# Reshaping a nanobody against an ImmA/IrrE metallo-endopeptidase

The target was an ImmA/IrrE family metallo-endopeptidase from Alphaproteobacteria, possibly a single domain of the protein. Its binding site centered on strands bearing exposed aromatic side chains, bordered by loops and charged residues. All structures and outcomes here are computed predictions, and none comes from an experiment.

Target sequence: MLDTIPGRVRWDVAKAKADSLTCKFERPPIPVRAIAEGTGVDVVFADFGKHSNSVAGFCDFRGERLYVNRDDKPERQTFTIAHELGHWLLHKELFERSPDAYAVLPRHAVANNRSVLEKEANHFAAHLLVPSRLLRPVMRASTVSSLAEAFGVSYTMMSFRVANEER

Starting nanobody: DVQLVESGGGLVQPGGSLRLSCAASGDIDSIILTGWYRQAPGKQRELVATILSGGQTNYADSVKGRFTISRDNAKNTVYLQMNSLRPEDTAVYYCNARKSGGSGGFVDYWGQGTLVTVSS

Co-folded model of the target and the binder:
Amino acid sequence: MLDTIPGRVRWDVAKAKADSLTCKFERPPIPVRAIAEGTGVDVVFADFGKHSNSVAGFCDFRGERLYVNRDDKPERQTFTIAHELGHWLLHKELFERSPDAYAVLPRHAVANNRSVLEKEANHFAAHLLVPSRLLRPVMRASTVSSLAEAFGVSYTMMSFRVANEER
Amino acid sequence: DVQLVESGGGLVQPGGSLRLSCAASGDIDSIILTGWYRQAPGKQRELVATILSGGQTNYADSVKGRFTISRDNAKNTVYLQMNSLRPEDTAVYYCNARKSGGSGGFVDYWGQGTLVTVSS
């Protein structure tokens, strides 16, 4: 059905989309803002005022913009851009079929369905910022801290990526 | 639980001005973005202008220098001042508010729209 949220997380779809965007880059860090803008969406570093401590960012499908909290640290901003780009690329079609229902549907949908879309965006972001192709050759010769610095991501993100690559 | 009521549309000659108003009521404290969108016949709805909760504004290139978005917090109203109107500005103008629902969750609210016709 055109309006249905996926029943399960599409891990392979998220990873494949991320890999397709990074295949030409030979070294970290991944230029996430340039990649995002190359897909037809603008990145706005936003002043959220009194909400600055609670809102990291969001994807505005109609406005074709990704909003990123300008007060966040650079690695947090980088993750937010990648995460919202995941929504732009993986979930735009769902929004276009039900544009008024998207905001209401995610809020009124079972928490399970929102978890699916968020997990897809997170998985996309992790593989976009830390592609397996760039990580695997160096991960056994490097510390998690040095890898996190090289890729411009948090220690926690890099820890998850290294663990996932070790299987 | 947020209601948006637009007003101020009408018929105006090229070069003229209009001010649209979007009055917000209900649970408005969590609104992080308010904006104006427009939809001309046969076209998709497009962004015109936005104002973030921190006051930062953004405009479509086609309206920069002619339109100004502003907010009166005492009245919970967002305005769109439209100057130097052109026939291509003819559209139904919609007010939108985005409310934060928590981490990763947002809710959009839309008004019913107000028609602006720019014609000689």
């Amino acid at each position: 059905m055109l309006d249905t949220i996926p029943g399960r997380v599409r891990w392979d779809v998220a990873k494949a989309k991320a890999d397709s965007l990074t295949c030409k880059f030979e070294r970290p860090p991944i230029p996430v803002r340039a990649i995002a803008e190359g897909t037809g969406v603008d990145v706005v570093f936003a002043d959220f005022g009194k909400h600055s401590n609670s809102v990291a960012g969001f994807c505005d499908f109609r406005g074709e913009r990704l909003y990123v909290n300008r007060d966040d640290k650079p690695e947090r901003q980088t993750f937010t851009i990648a995460h919202e780009l995941g929504h732009w690329l993986l979930h735009k079609e769902l929004f276009e079929r039900s544009p008024d229902a998207y905001a209401v549907l995610p809020r009124h949908a079972v928490a399970n369905n929102r978890s699916v879309l968020e997990k897809e965006a997170n998985h996309f972001a992790a593989h976009l910022l830390v592609p397996s192709r760039l990580l695997r050759p160096v991960m056994r010769a490097s510390t998690v801290s040095s890898l996190a610095e090289a890729f411009g991501v948090s220690y926690t993100m890099m820890s998850f990526r290294v663990a996932n690559e070790e299987r | 639980d947020v209601q948006l009521v637009e007003s101020g549309g009408g018929l105006v000659q090229p070069g003229g001005s209009l001010r649209l108003s979007c009055a917000a009521s209900g649970d408005i404290d969590s609104i992080i973005l308010t904006g104006w969108y427009r939809q001309a016949p046969g076209k998709q709805r497009e962004l015109v202008a936005t104002i973030l909760s921190g006051g930062q504004t953004n405009y479509a290139d086609s309206v920069k220098g002619r339109f100004t978005i502003s907010r009166d917090n005492a009245k919970n109203t967002v305005y769109l001042q439209m100057n130097s109107l052109r026939p291509e500005d003819t559209a139904v103008y919609y007010c939108n508010a985005r409310k934060s629902g928590g981490s990763g969750g947002f809710v959009d609210y839309w008004g019913q729209g107000t028609l602006v016709t720019v014609s000689s």

Numbering runs sequentially along each chain, without an antibody scheme. Initially, the binder's Ile32, Leu33, Arg98 and Phe106 gathered around target Phe58. CDR2 hydrogen-bonded to the backbone around target Asp47, while framework residues met target Asp60, Arg62 and Arg65. Each mutant was built from and compared with the incumbent, the best design so far.

## The patch around target Phe58

The mutant combining I32A, G54Y and R98E was predicted to be strongly deleterious and had no reliable pose. Binder Ile32 had rested against target His51, Val55 and Phe58, a surface alanine is probably too small to cover. Tyrosine may also have disturbed the backbone hydrogen bond between binder Gly54 and target Asp47.

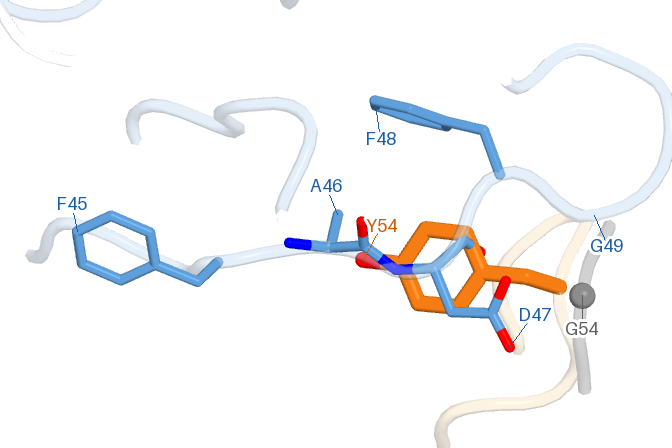
G54Y beside target Asp47 and Phe48, with the mutant laid onto the earlier pose (old side chain gray, new orange, target residues blue). Dashes in these pictures mark polar contacts in a single prediction; the text follows the consensus of the predictions, so the two can differ.

Replacements I32N, N58K and G104K were predicted to be severely deleterious, leaving the placement uncertain. Asparagine put a polar amide where isoleucine had covered a largely nonpolar patch. Binder Asn58 had lain against target Arg65, which might repel a lysine.

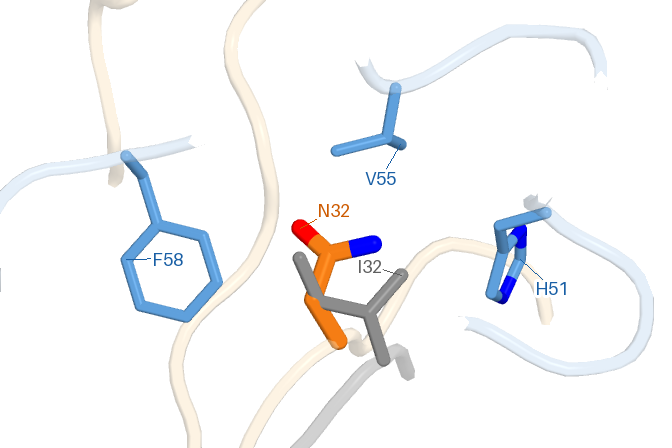
I32N with target His51, Val55 and Phe58.

For D29W, I32Y and R98W, the prediction was strongly deleterious, with no dependable complex. Binder Ile32 and Arg98 had both touched target Phe58, so large rings at both positions may have crowded it.

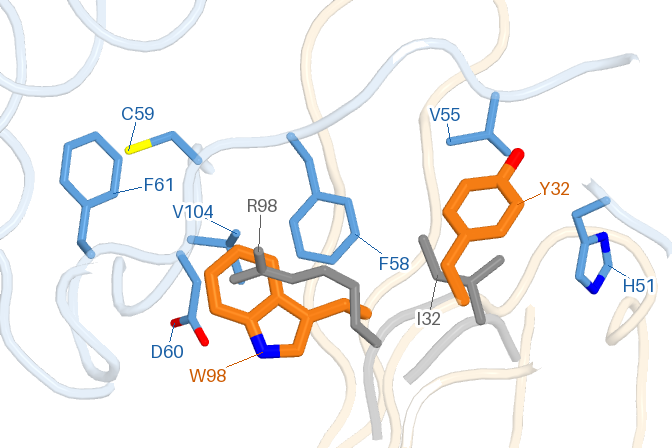
I32Y and R98W near target Val55, Phe58 and Asp60.

Together, Q56S, R98H and F106L were predicted to be beneficial, and this mutant became the incumbent. In the shifted pose, binder Ser56 lacked the glutamine's hydrogen bonds to the target backbone, while His98 and Leu106 left target Phe58 and only grazed the target. The binder's Leu52 now reached that ring, and its Leu33 met target Asp60. Smaller side chains may have permitted better seating, but the contacts do not clearly explain the gain.

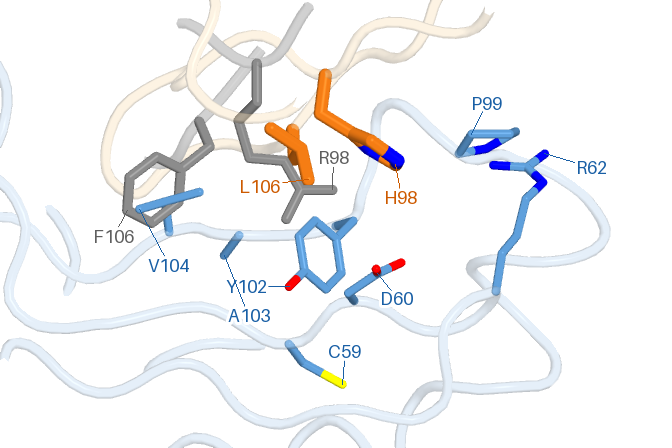
F106L and R98H near target Asp60 and Ala103.

## The aromatic face and its rim

I32V, L52F and G105A were predicted to be strongly deleterious as a set, and no trustworthy pose emerged. In the incumbent, binder Ile32 (CDR1) and Leu52 (CDR2) both contacted target Phe48 and Phe58. Shrinking one while enlarging the other may have upset their shared fit.

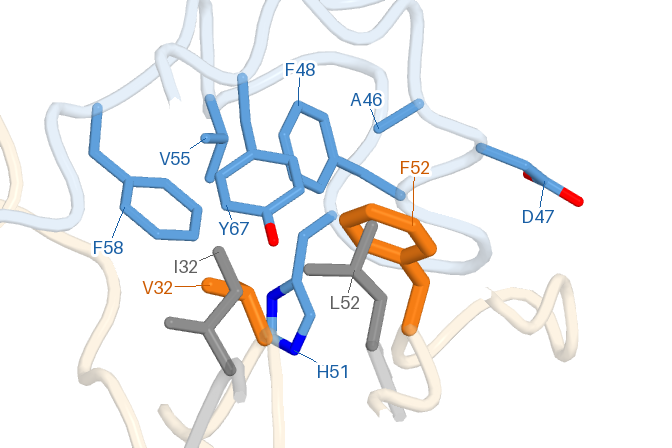
L52F and I32V among target Phe48, Val55, Phe58 and Tyr67.

The prediction for G54P, L106V and V107I was deleterious. Binder Pro54 pressed more closely on target Asp47 through Gly49, and Val106 reached target Phe58. However, the pose moved, taking binder Leu52 off that ring and breaking a salt bridge between binder Asp29 and target Lys50. The new packing apparently did not repay these losses.

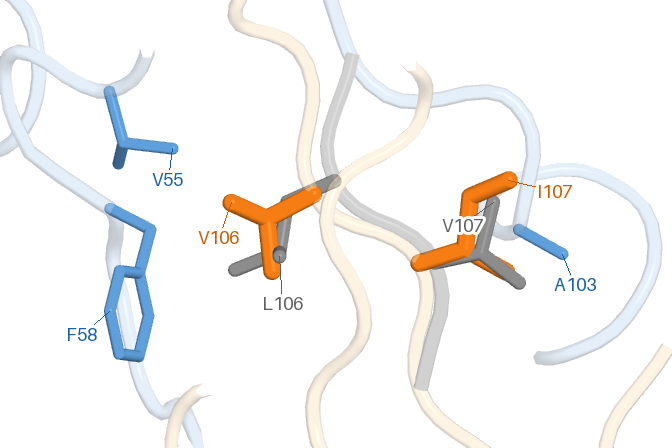
L106V and V107I near target Phe58 and Ala103, with the old binder laid onto the new pose.

L33K, T50I and S103G were predicted to be severely deleterious, with no well-defined pose. Binder Thr50 and Ser103 had only skimmed the target, whereas Leu33 had lain on target Phe58 and Asp60. Burying a lysine's charge there could be costly despite the neighboring acid.

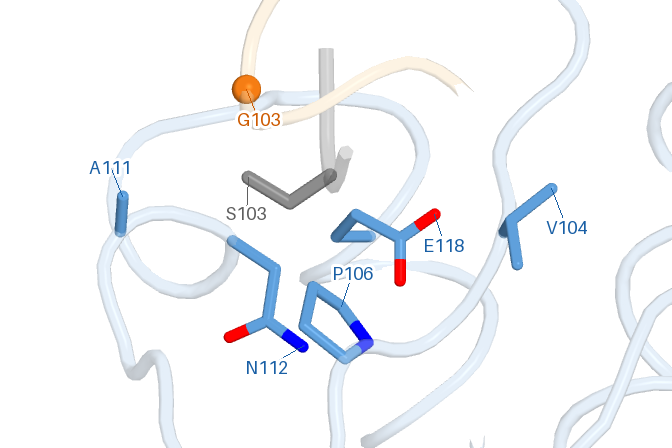
S103G near target Glu118, with the mutant laid onto the earlier pose.

A mutant carrying L33I, L52M and G105N was predicted to be strongly deleterious and could not be placed reliably. Both binder leucines had contacted target Phe58. Their replacements remained hydrophobic, so shape may have mattered, though the asparagine could also have altered CDR3.

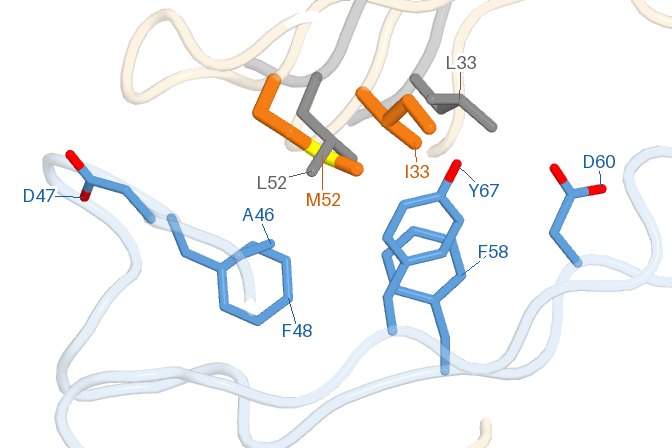
L52M and L33I beside target Phe48, Phe58 and Tyr67.

With I28T, I32L and G105A, the predicted effect was deleterious. Binder Leu32 kept target His51, Val55 and Phe58, but both it and Leu52 lost target Phe48. Binder Thr28 made no steady contact, and Ala105 made only glancing ones. Isoleucine's branching may therefore suit this patch better.

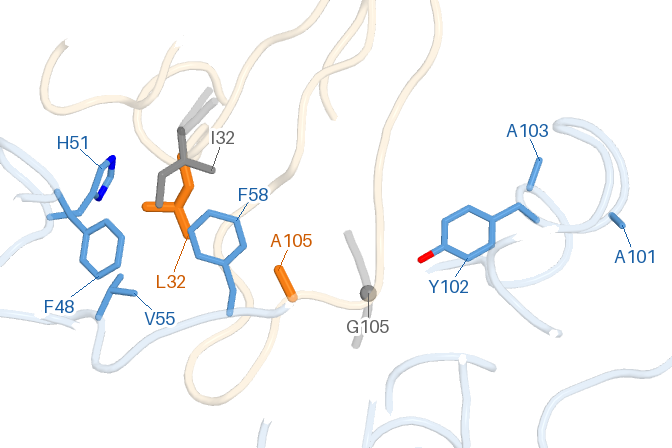
I32L and G105A with target Phe48, His51, Val55 and Phe58.

D29L, N58Y and L106W were predicted to be severely deleterious, and the pose became uncertain. Leucine could not keep binder Asp29's salt bridge to target Lys50. Large rings also replaced binder Asn58, which had hydrogen-bonded to target Arg65, and Leu106, which had scarcely met the target.

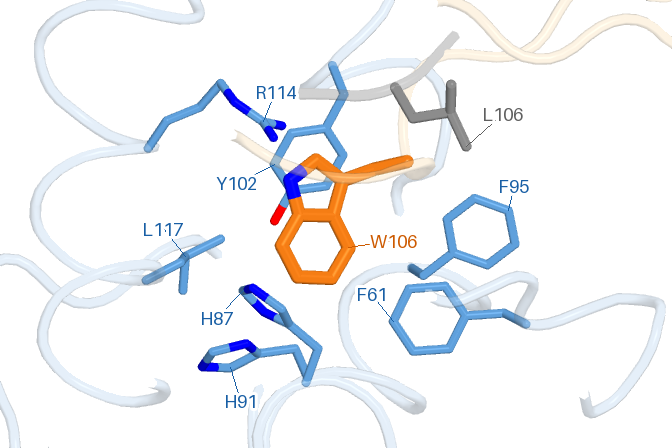
L106W near target Phe61, Phe95 and Tyr102.

L33N, L52F and S100L were predicted to be strongly beneficial, making this mutant the incumbent. Binder Phe52 retained target Phe48, Phe58 and Tyr67 and added Ala46, plausibly because a broad ring suits an aromatic surface. Binder Leu100 settled on target Val55, which serine had only brushed, while Asn33 drew back from target Phe58. As the pose shifted, binder Tyr37 regained a hydrogen bond to target Asp60. L52F had also appeared in a deleterious mutant, so its effect probably depended on its companions.

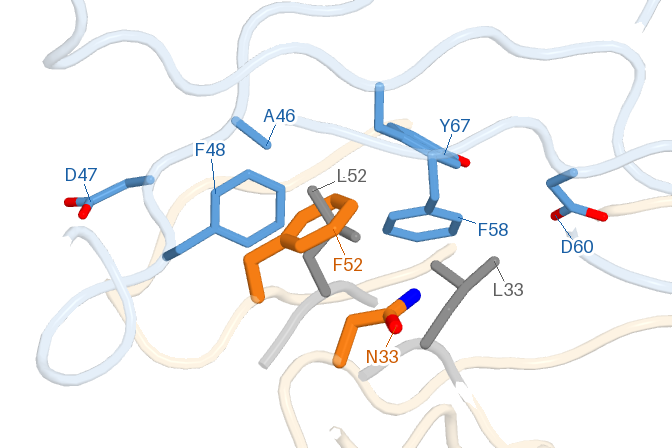
L52F and L33N with target Ala46, Phe48, Phe58 and Tyr67.

## CDR3 and the loop around target His108

For T50D, L106F and V107Q, the prediction was strongly deleterious, without a credible pose. In the new incumbent, binder Leu106 nestled against target Phe58 and Val104 and formed backbone hydrogen bonds with target Pro106 and His108. Binder Val107 also touched that histidine. Larger side chains may have disrupted this fit, or aspartate may have been poorly tolerated near target Tyr67.

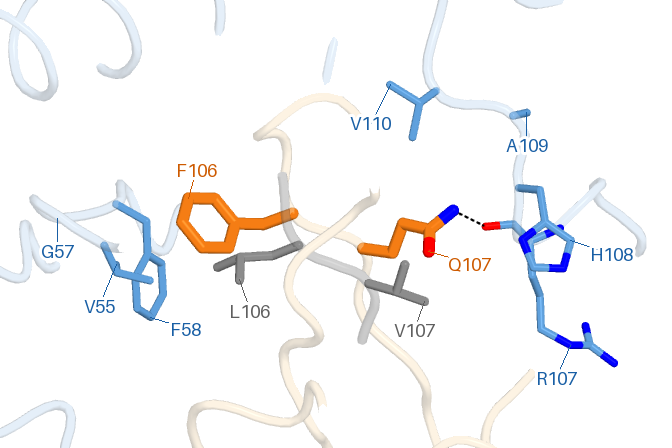
L106F and V107Q near target Phe58, Arg107 and His108.

Y59D, G101L and D108K were predicted to be neutral. Binder Lys108 gave up the aspartate's salt bridge with target Arg107 and lay against target Tyr102. Binder Asp59 lost the backbone hydrogen bond to target Arg65, and Leu101 found no steady partner. New contacts with target Lys50 and Arg62 may have compensated.

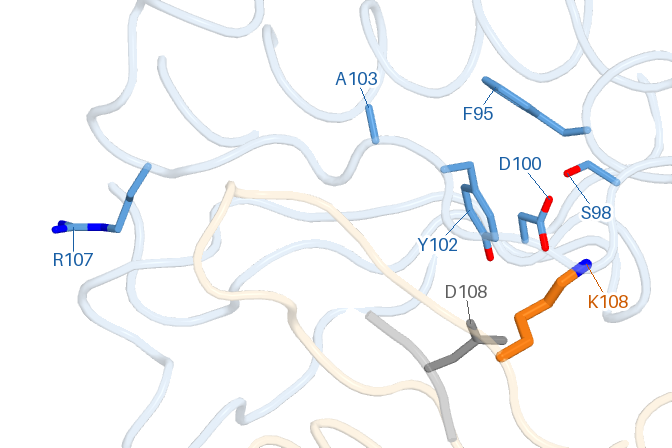
D108K near target Tyr102 and Arg107.

## The hydrophobic center and its polar edges

S30W, F52L and L100H were predicted to be severely deleterious, yielding no reliable complex. They removed the binder's ring from target Phe48, Phe58 and Tyr67 and put a more polar residue beside target Val55. Leucine had served at position 52 earlier, so it may have become inadequate only in this setting.

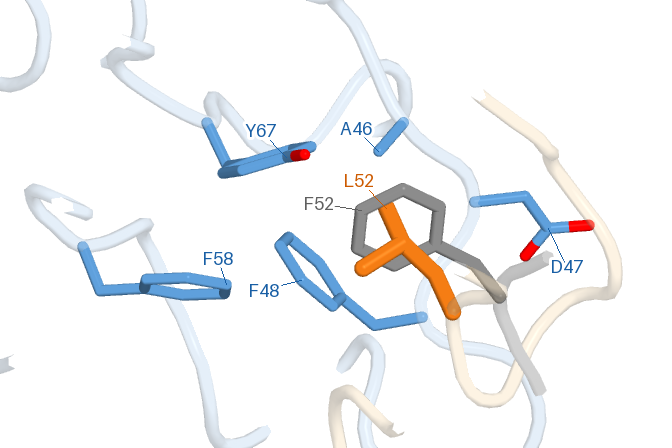
F52L facing target Ala46, Phe48, Phe58 and Tyr67.

The combination of I32V, T50P and N58P was predicted to be strongly deleterious. Binder Val32 kept target Phe48 and His51 but no longer reached Val55 or Phe58. The prolines stayed near target Arg65, although they may have strained the strands flanking the CDR2 turn.

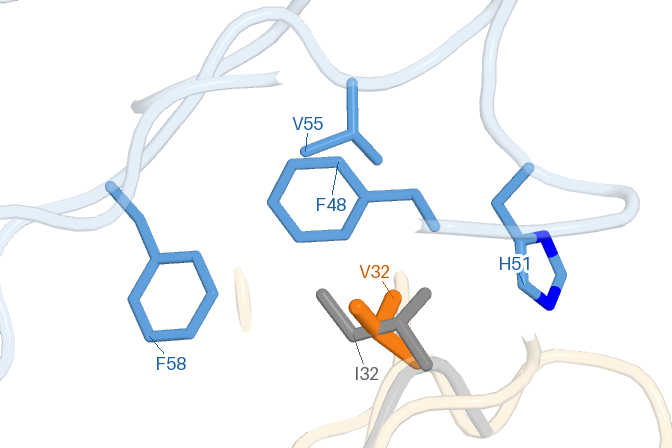
I32V with target Phe48, His51, Val55 and Phe58.

A neutral effect was predicted for S30G, S103G and D108G. The binder lost a backbone hydrogen bond to target Arg114, the salt bridge to target Arg107 and Leu106's backbone pairing, although that leucine gained packing on target Pro106. These polar links apparently contributed little overall.

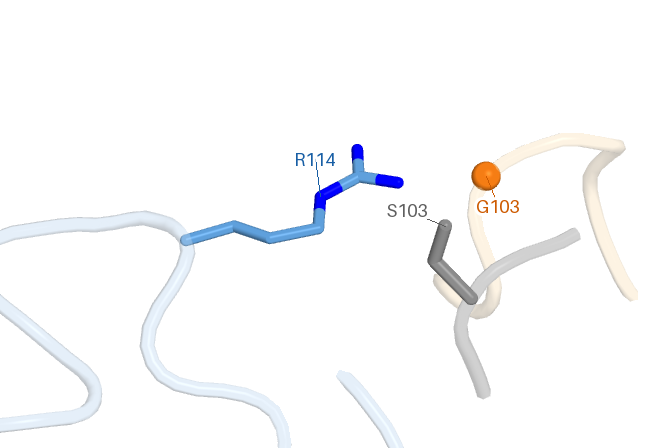
S103G beside target Arg114.

N58Y, H98I and G101L were predicted to be strongly deleterious. Binder Tyr58 added a hydrogen bond to target Asp42, and Leu101 met target His108. Yet binder Ile98 lost target Val104, and Phe52 left target Phe48 and Phe58. Gains at the edge seemingly could not offset losses at the center.

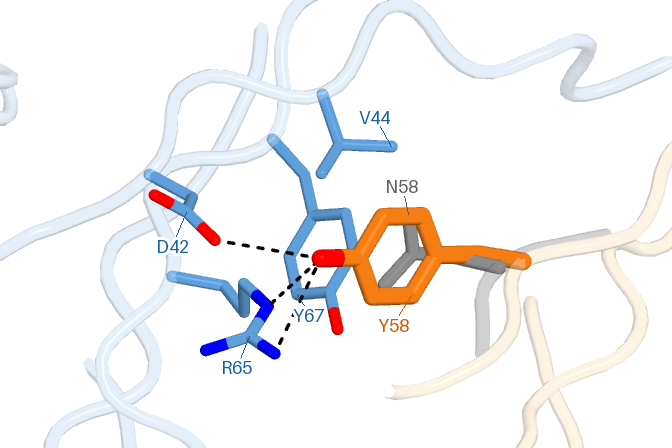
N58Y with target Asp42, Val44, Arg65 and Tyr67.

G101L, G105Q and V107L together were predicted to be neutral. Binder Gln105 hydrogen-bonded to the backbone of target Asp100, while Leu101 and Leu107 had no steady contacts. Binder Leu100 exchanged target Val55 for Val104, suggesting that CDR3 had several comparable arrangements.

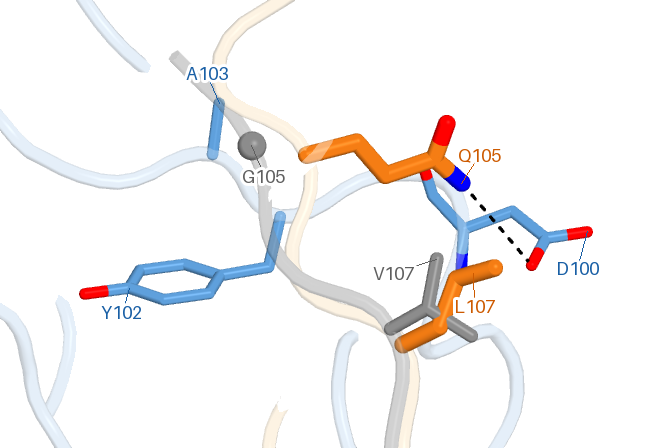
G105Q and V107L near target Asp100, Tyr102 and Ala103, with the old binder laid onto the new pose.

## What the target wants from a binder

The best design carried L33N, L52F, Q56S, R98H, S100L and F106L. It was predicted to be far better than the start, with a confidently modelled interface.

Final nanobody: DVQLVESGGGLVQPGGSLRLSCAASGDIDSIINTGWYRQAPGKQRELVATIFSGGSTNYADSVKGRFTISRDNAKNTVYLQMNSLRPEDTAVYYCNAHKLGGSGGLVDYWGQGTLVTVSS

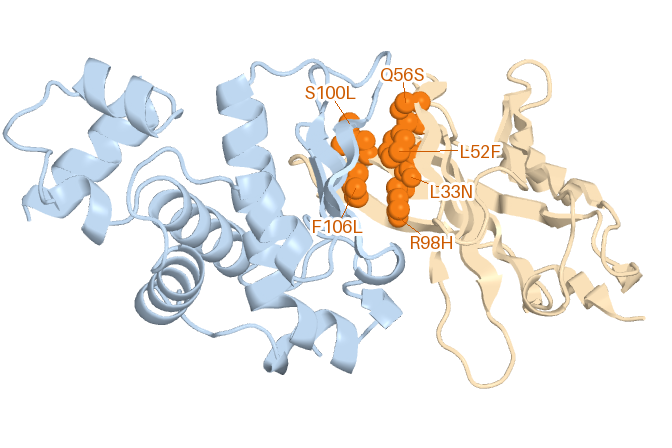
The final complex, with the target pale blue, the binder pale orange and side chains differing from the start as orange spheres.

Because replacements always came in groups, individual preferences remain inferences. The predictions favored hydrophobic coverage of target Phe48, Val55, Phe58 and Tyr67. On the binder, this meant isoleucine at 32, phenylalanine at 52 alongside a small polar residue at 33, and leucines at 100 and 106, with histidine at 98 bridging target Phe58 and Val104. Around that center, they favored keeping binder Gly54 and Ser56 against target Asp47, Asn58 against target Arg65, and Tyr37 against target Asp60.

Binder positions 30, 59, 101, 103, 105, 107 and 108 each tolerated change in some combination, and the salt bridge to target Arg107 appeared dispensable. The predictions disfavored every mutant that replaced binder Ile32, Thr50 or Asn58, and argued against buying peripheral contacts at the expense of packing on target Phe48 and Phe58.